# Fitting a nanobody to a DUF3024 protein

The target was a DUF3024 domain-containing protein from Saccharospirillaceae, possibly one domain of a longer chain. Its binding site combined a charged and polar helical face, bearing an exposed phenylalanine, with neighbouring loops that offered proline, lysine and arginine.

Target sequence: MRNQISKPNSTVPTDFERRQIDRQVQNFLLNVVPVNYRGPGEVRFSAEQWTVELFEVQAHPVHRQRGVRLPLALLRSDGRGQPWQLFFRGEQGHWREYPVTDKQPFLRLEAALAEIESDKYRVFW

Starting nanobody (VHH): QVQLVESGGGLVQAGGSLRLSCAASGFSVSDYNMYWYRQAPGKEREWVAAIDYDVGETEYADSVKGRFTISRDNAKNTVYLQMNSLKPEDTAVYYCYVEVFNDYWGQGTQVTVSA

Predicted complex (target, then binder):
């Protein structure tokens, strides 16, 4: 019998959960990005709340001393225990949700990162 | 189907110890973050302890840090909460929780700590 009124709802990860998110994305940057990224800059990430954005940093085409941040992927959850949504950049520069597959819902952040690695629809790399 | 069954609760004098167990079925305890929560009468359910699935890192609420230890036994598919130096303020129903789609809770085990 489930207790339906006592879910651990929070829009803010604990320090434990933040460290886990950071560790998993850092591992992706270390082990997956060097194999797949062929651009002229580097890939970095930002994580706030239950949202992770991967982006490229490249030199500005005119002002080479400036960095340009180019979005690559967005991973987002509605909170603890909720699945992760994965988004890519469409042709017009909008976030588009990753196509539905038998791999969804992504119950762990690592599962969504694995779809970026495989890139079976050729939308990230 | 996911199921969590807590056991090991009971009546204990202040300063005593108890070990709670959470037997899991329908999933592996090594694949998801596992949590202990508790709820005292008239209070909101509060987080007590967590163990992550990827490196086994643990974290505790300030009120129990140094006294409680969360652990897991993958062979038995079971999570434990070792509670030492118990206080009357630890009196509550203790719940096991797994972080998956559609969140699952156990039914709870009562811990009562007498002065």
């Amino acid at each position: 019998m489930r207790n339906q009124i006592s879910k651990p709802n929070s829009t803010v990860p604990t320090d434990f959960e933040r460290r886990q998110i950071d560790r998993q994305v850092q591992n992706f940057l270390l082990n997956v990005v060097p194999v797949n990224y062929r651009g002229p800059g580097e890939v970095r990430f930002s994580a706030e709340q239950w949202t992770v954005e991967l982006f490229e940093v490249q030199a500005h085409p005119v002002h080479r001393q400036r960095g340009v941040r180019l979005p690559l992927a967005l991973l987002r959850s509605d909170g603890r225990g909720q699945p992760w949504q994965l988004f890519f950049r469409g042709e017009q520069g909008h976030w588009r949700e990753y196509p539905v597959t038998d791999k969804q819902p992504f119950l762990r952040l690592e599962a969504a990162l694995a779809e970026i690695e495989s890139d079976k629809y050729r939308v990230f790399w | 189907q996911v199921q969590l069954v807590e056991s090991g609760g009971g009546l204990v004098q202040a300063g005593g110890s108890l070990r709670l167990s959470c037997a899991a079925s329908g999933f592996s305890v090594s694949d998801y973050n596992m949590y202990w929560y508790r709820q005292a009468p008239g209070k909101e359910r509060e987080w007590v302890a967590a163990i992550d699935y990827d490196v086994g890192e643990t974290e505790y609420a300030d009120s129990v840090k140094g006294r409680f230890t969360i652990s897991r036994d993958n062979a038995k598919n079971t999570v434990y909460l070792q509670m030492n130096s118990l206080k009357p303020e630890d009196t509550a129903v203790y719940y096991c929780y797994v972080e998956v789609f559609n969140d699952y809770w156990g039914q709870g085990t009562q811990v009562t700590v007498s002065a």

Residues are numbered sequentially along each chain, not by an antibody scheme. All structures and binding effects described here were computed, and none was measured.

In the starting model, the binder's CDR1 and CDR2 lay along the target helix carrying F16, E17, R19, Q20, R23 and Q24. CDR3 reached the target loop around R80, while framework residues rested against the target's S6, K7 and P8. Each variant was made from the current lead, initially the starting nanobody, and compared with it. All swaps were in the binder.

## CDR2 and its neighbouring loops

The variant combining E57D, E59Q and F101G was predicted to bind more strongly than the starting nanobody. In CDR2, the shorter D57 kept the salt bridges to the target's R19 and R23. Q59 gave up a salt bridge to R19, but stayed against the target's F16 and gained a hydrogen bond to its backbone.

In CDR3, F101 had rested on the target's P83, whereas G101 used its backbone to hydrogen-bond with the target's G81 backbone and with Q82. Removing the ring may have let the loops approach more closely, although no swap could be credited alone. This variant became the current lead.

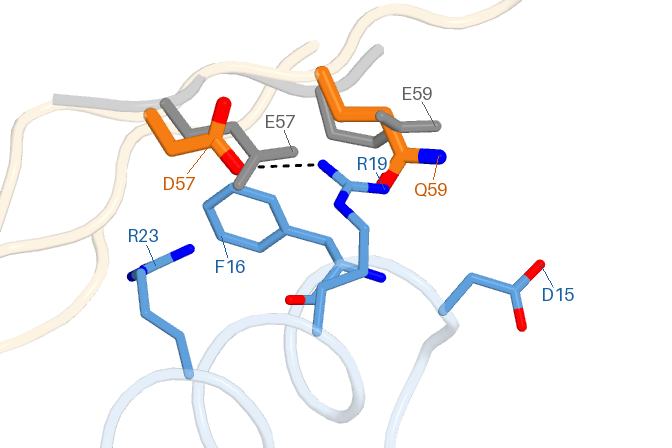
E57D and E59Q beside the target's D15, F16, R19 and R23, with old side chains in gray, new ones in orange and target residues in blue. Here and below, any dashes link polar atoms that lie close in one sampled model; the description keeps to bonds found in a majority of the models.

Following D31N and Y53L, the complex was predicted to be far less stable, and no reliable binding geometry emerged. D31 in CDR1 had formed a salt bridge with the target's R108. Y53 in CDR2 had lain against the target's R108 and E110 while hydrogen-bonding to Q24 and E110. Asparagine lacks the charge, and leucine lacks both ring and hydroxyl, so either loss could have mattered.

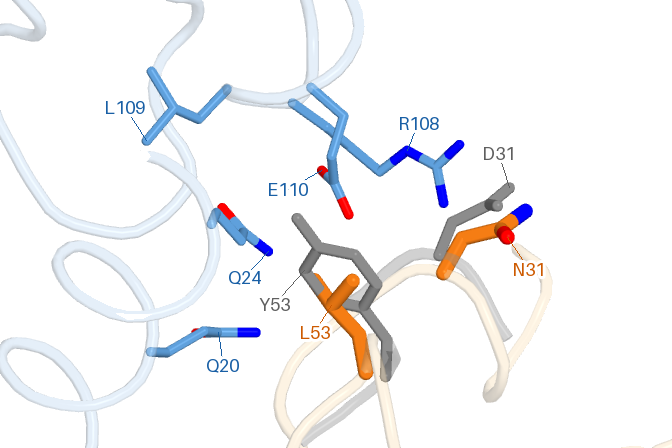
Y53L and D31N overlaid on the lead's pose, near the target's Q24, R108 and E110.

Under I51T, predicted affinity for the target went down. Both isoleucine and threonine at this CDR2 position only grazed the target's F16, so the contacts did not explain the drop. Position 51 usually points into a nanobody's core, and a smaller, polar side chain may have supported the loop less well.

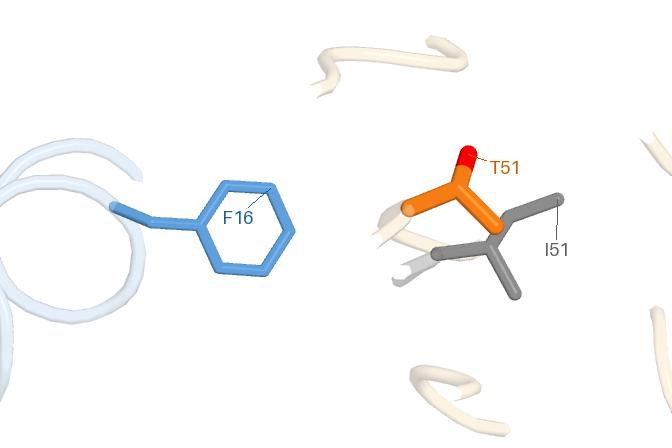
I51T next to the target's F16.

## The F16 patch and the loops at P8 and R80

Following Y32E, A50P and Y97W, computed affinity stayed about level with the current lead's. Position 32 in CDR1 had no consistent contact before or after, and P50 in CDR2 sat against the target's F16 as alanine had. In CDR3, Y97 had rested on the target's P8, and the larger W97 also reached K7 and R80. The backbone of the binder's T58 gained a hydrogen bond to the target's R19. The added contacts brought no net benefit, and the swaps were not kept.

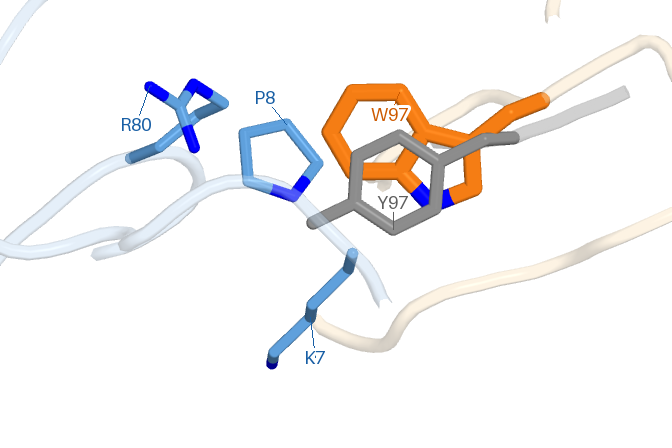
Y97W with the target's K7, P8 and R80.

With A50K and D103F, predicted binding weakened sharply, and the nanobody could not be placed with confidence. A50 had fitted against the target's F16, where a long, charged lysine would probably be hard to accommodate. D103 in CDR3 had lain against the target's K7 and formed a salt bridge with it, which phenylalanine cannot do. Crowding, the lost charge pair or both could have been responsible.

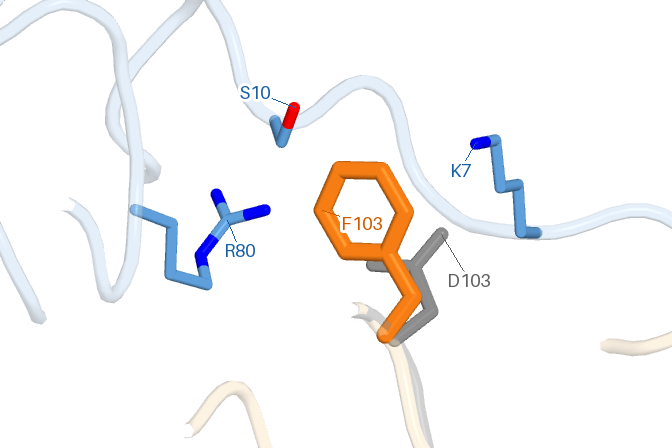
D103F superimposed on the lead's pose, with the target's K7, S10 and R80.

For the variant carrying Y97N and D103G, modelled binding was much weaker than the current lead's, with no dependable pose. Y97 had offered its ring to the target's P8, a favourable pairing of aromatic and proline surfaces, while D103 had paired with the target's K7. Shrinking both residues presumably stripped CDR3 of its hold on this loop, though their separate effects remained unknown.

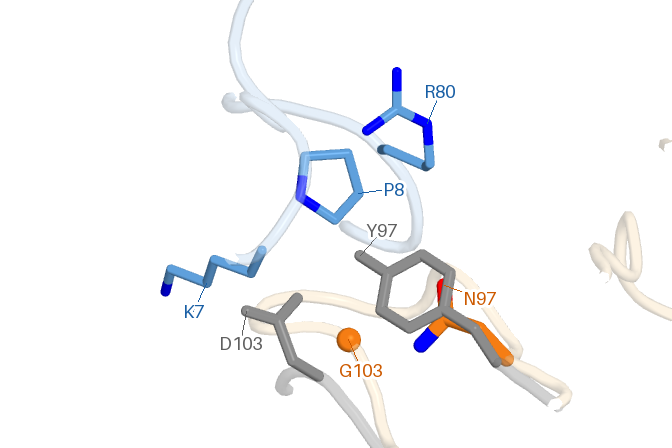
D103G and Y97N laid onto the lead's pose, near the target's K7, P8 and R80.

The variant with V29I and V100I was expected to bind more strongly than the current lead. Position 29 in CDR1 made no lasting contact with the target in either form, and position 100 in CDR3 only brushed the target's G81. The framework residue W105 even lost its contact with the target's K7. The contacts therefore did not account for the gain, though slightly larger hydrophobic side chains might have steadied the binder's own loops. Both swaps were carried forward in the new lead.

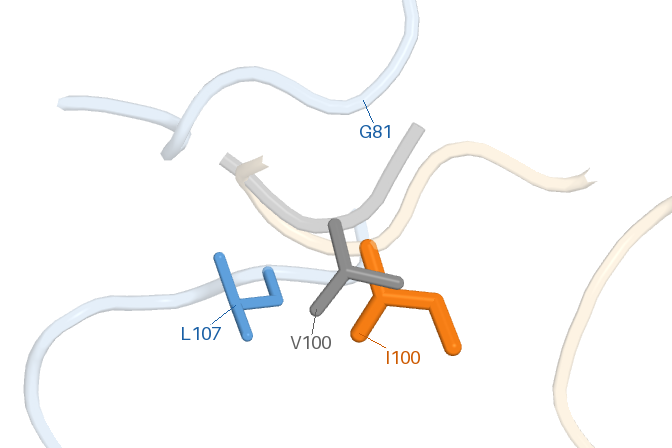
V100I alongside the target's G81 and L107.

## CDR1 and CDR2 along the helix and R108

After D31L and I51G, the modelled complex was much less stable and had no well-defined arrangement. D31 had both touched the target's R108 and paired with its charge, and leucine could at best preserve the touch. I51 had hardly reached the target, but glycine would remove whatever internal support it gave CDR2. That reading agreed with I51T, without separating the two swaps.

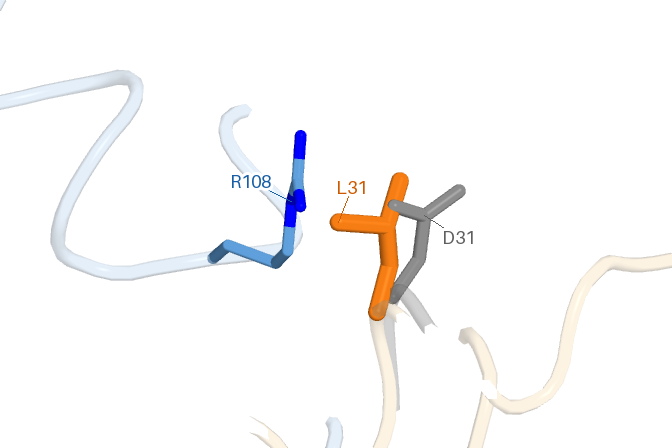
D31L placed on the lead's pose, beside the target's R108.

Under A50M alone, predicted affinity fell steeply, and no convincing complex was obtained. Alanine's methyl group had sat directly against the target's F16. Methionine is hydrophobic and might seem a good partner for that ring, so the likely problem was space. This also fitted the earlier variants, in which compact proline was tolerated and the one containing lysine fared badly.

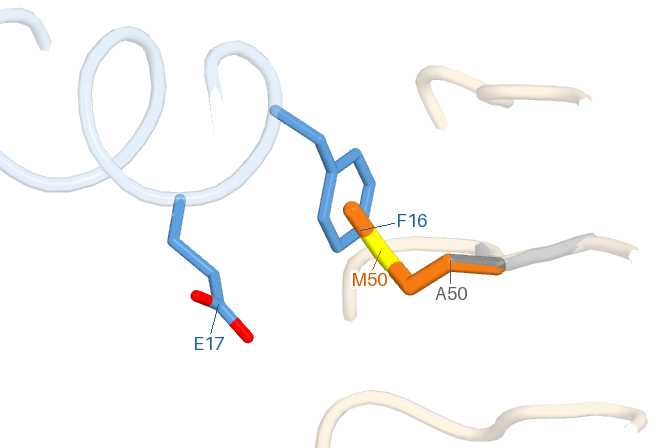
A50M overlaid on the lead's pose, with the target's F16 and E17.

Following D31E, I51P and E99A, computed affinity decreased greatly relative to the current lead, leaving the binding mode unresolved. Glutamate kept the charge that D31 had presented to the target's R108, but changed its reach. Proline at 51, a position with little direct contact, could have distorted the strand entering CDR2. E99 in CDR3 had lain against the target's R80. This variant alone could not show which change did the damage.

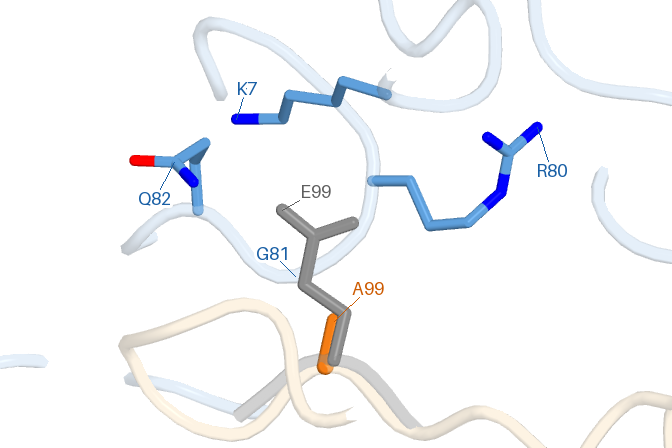
E99A superimposed on the lead's pose, near the target's K7, R80, G81 and Q82.

With D54F, predicted binding weakened greatly, and the model settled on no trustworthy pose. D54 in CDR2 had nestled against the target's Q20, hydrogen-bonded to Q20 and Q24, and formed a salt bridge with R23. Phenylalanine could supply none of those polar interactions and added bulk. Removing the like charge near the target's E110 apparently offered little compensation.

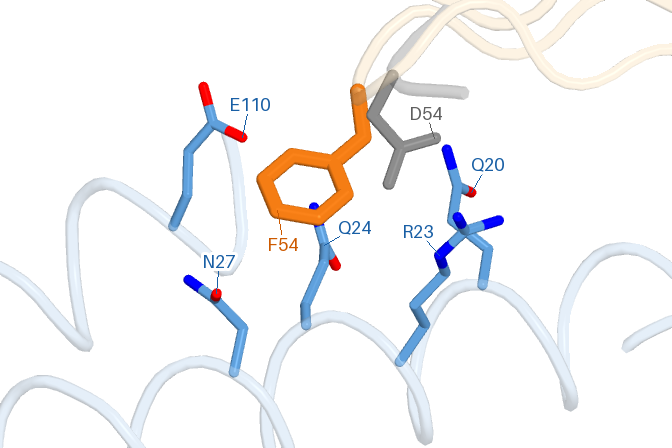
D54F among the target's Q20, R23, Q24, N27 and E110.

The variant bearing D31Y and A50T also had far weaker predicted binding than the current lead, with its placement uncertain. Tyrosine removed the charge that had paired with the target's R108, while threonine put a branched, polar group where alanine had met the target's F16. Both were plausible liabilities. Every variant altered at D31 had fared badly, but always with other swaps present, so the case for aspartate stayed circumstantial.

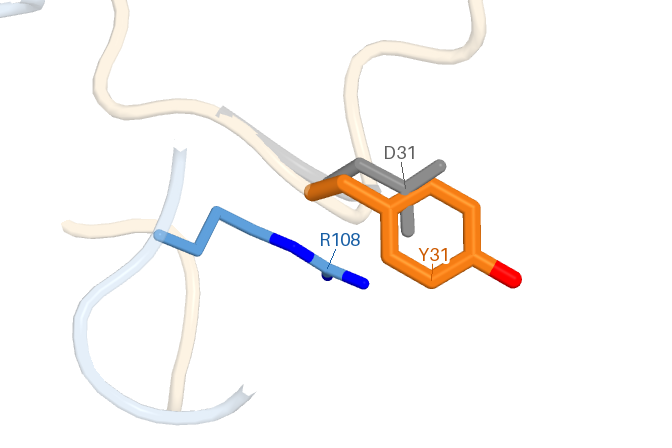
D31Y laid onto the lead's pose, next to the target's R108.

The variant combining N33Y, D54W and T58D was expected to bind much more weakly than the current lead. In CDR1, N33 had touched the target's F16 and hydrogen-bonded to Q20, whereas Y33 covered F16, E17 and Q20 without that bond. W54 spread over the target's R23, Q24, N27 and E110 but lost all of aspartate's polar interactions. Position 58 made only glancing contact in either form.

The neighbours shifted too. The binder's D31, Y32 and D52 gained contacts with the target's L107, G81 and Q20, respectively. However, D52 lost its salt bridge to R23, and Y53 lost its hydrogen bond to Q24 and its packing against E110. Broader contact seemed a poor exchange for well-placed polar bonds.

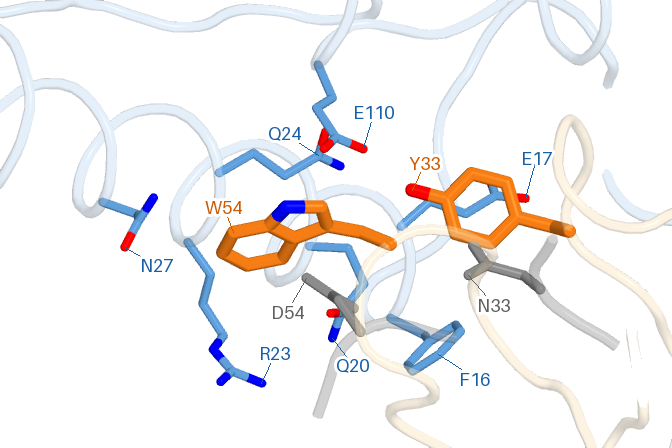
D54W and N33Y with the target's F16, E17, Q20, R23, Q24, N27 and E110.

## The polar contacts from R80 to Q24

Following E99A alone, the complex was predicted to be more stable. Alanine lay against the target's R80 just as glutamate had, so no new contact explained the gain. E99 had formed no salt bridge with R80, and in the starting model it had sat close to the target's negatively charged E17. Removing a poorly compensated charge was thus a reasonable explanation. The result also pointed to D31E, I51P or both as the trouble in the earlier triple swap. E99A joined the current lead.

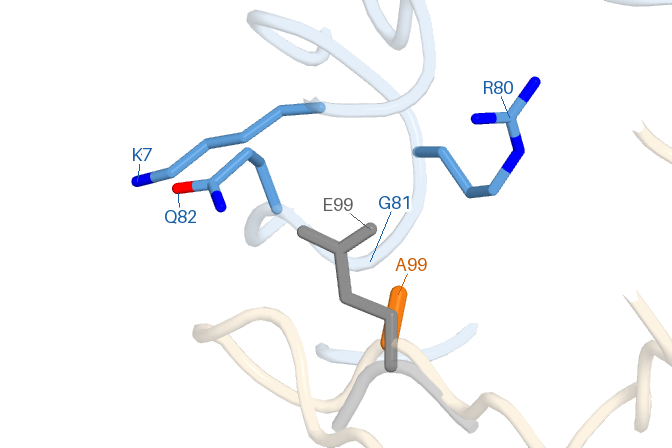
E99A with the target's K7, R80, G81 and Q82.

Under D54A, modelled affinity went down. Aspartate's links to the target's Q20, Q24 and R23 disappeared, and alanine made no persistent contact in their place. Since even a small replacement was worse, those polar interactions appeared valuable in themselves. The larger losses in the phenylalanine and tryptophan variants suggested an additional cost for bulk.

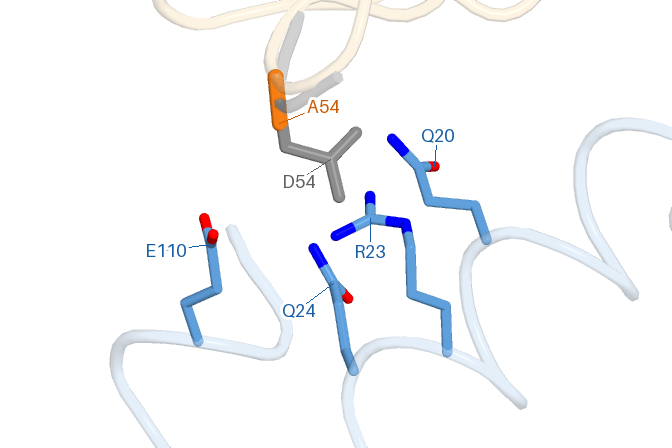
D54A near the target's Q20, R23, Q24 and E110.

Following N33D, predicted affinity decreased sharply against the current lead. Aspartate retained asparagine's contact with the target's F16 and a hydrogen bond to Q20, but the binder's D54 lost its own hydrogen bond to Q20. That modest change hardly explained so large a drop. A new negative charge near the target's E17 and the binder's acidic CDR2 may have been costly despite the nearly identical shape.

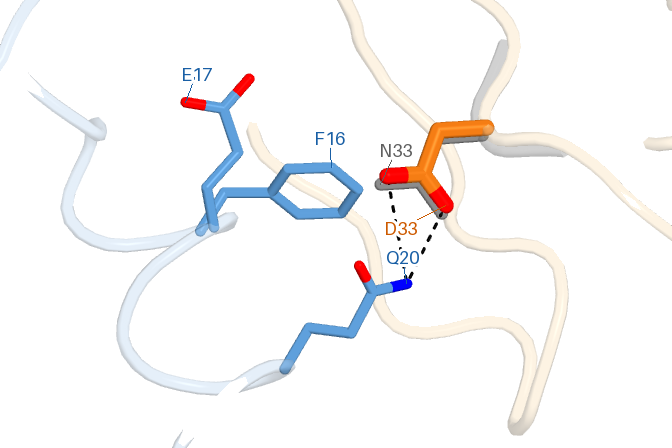
N33D beside the target's F16, E17 and Q20.

With Y35T, T58N and Y97R, computed binding became far weaker, and no credible pose remained. The binder's Y35 had bridged the target's F16 and R80 while hydrogen-bonding to E17, a span too long for threonine. T58 had bonded to the target's R19 through its backbone, which asparagine could in principle still do. R97 replaced the ring on the target's P8 with a positive charge near K7 and R80. The lost tyrosines were the likelier causes, though neither was tested alone.

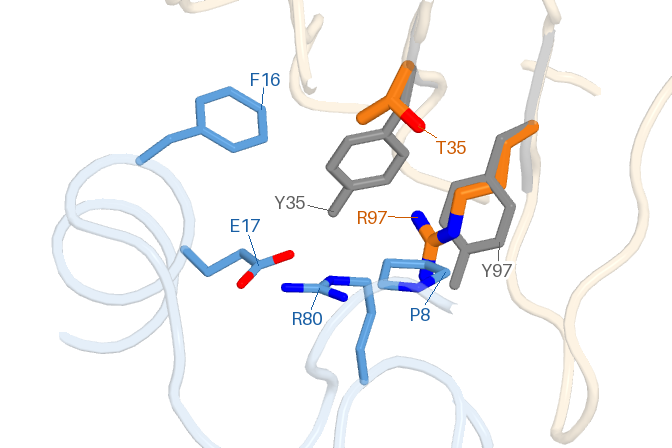
Y97R and Y35T overlaid on the lead's pose, with the target's P8, F16, E17 and R80.

## What this target wants

The best design overall carried V29I, E57D, E59Q, E99A, V100I and F101G. Its interface was modelled with confidence, and its predicted binding was far stronger than the starting nanobody's.

Final nanobody: QVQLVESGGGLVQAGGSLRLSCAASGFSISDYNMYWYRQAPGKEREWVAAIDYDVGDTQYADSVKGRFTISRDNAKNTVYLQMNSLKPEDTAVYYCYVAIGNDYWGQGTQVTVSA

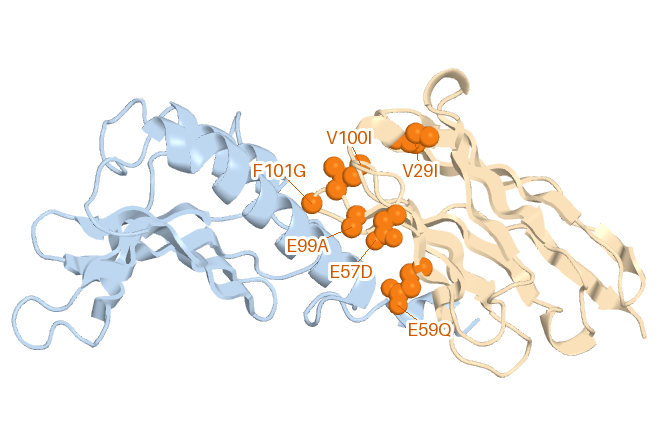
The whole final complex, with the target in pale blue, the binder in pale orange and side chains that differ from the start as orange spheres.

The predictions favoured a close fit around the target's F16, with a compact residue at binder position 50 and neutral asparagine at 33. Along the helix, they favoured aspartate at 54 to engage the target's Q20, R23 and Q24. The binder's D52 and D57 paired with the target's R23 and R19 in the final model, and Q59 bonded to the F16 backbone.

On evidence from combined swaps, the predictions also favoured keeping the binder's Y35 against the target's E17 and R80, Y53 against Q24 and E110, an aromatic residue at 97 on P8, and D31 opposite R108. The case for the binder's D103 was weaker, since its salt bridge to the target's K7 did not feature in the final interface. At the target's R80 loop, the preferred design used a small, uncharged residue at 99 and glycine at 101, whose backbone met the target's G81 and Q82. Isoleucine at 29, 51 and 100 probably helped from within the binder.

The changes to avoid, on these predictions, were long side chains at 50, loss of the aspartate or added aromatic bulk at 54, a negative charge at 33, and loss of hydrophobic support at 51.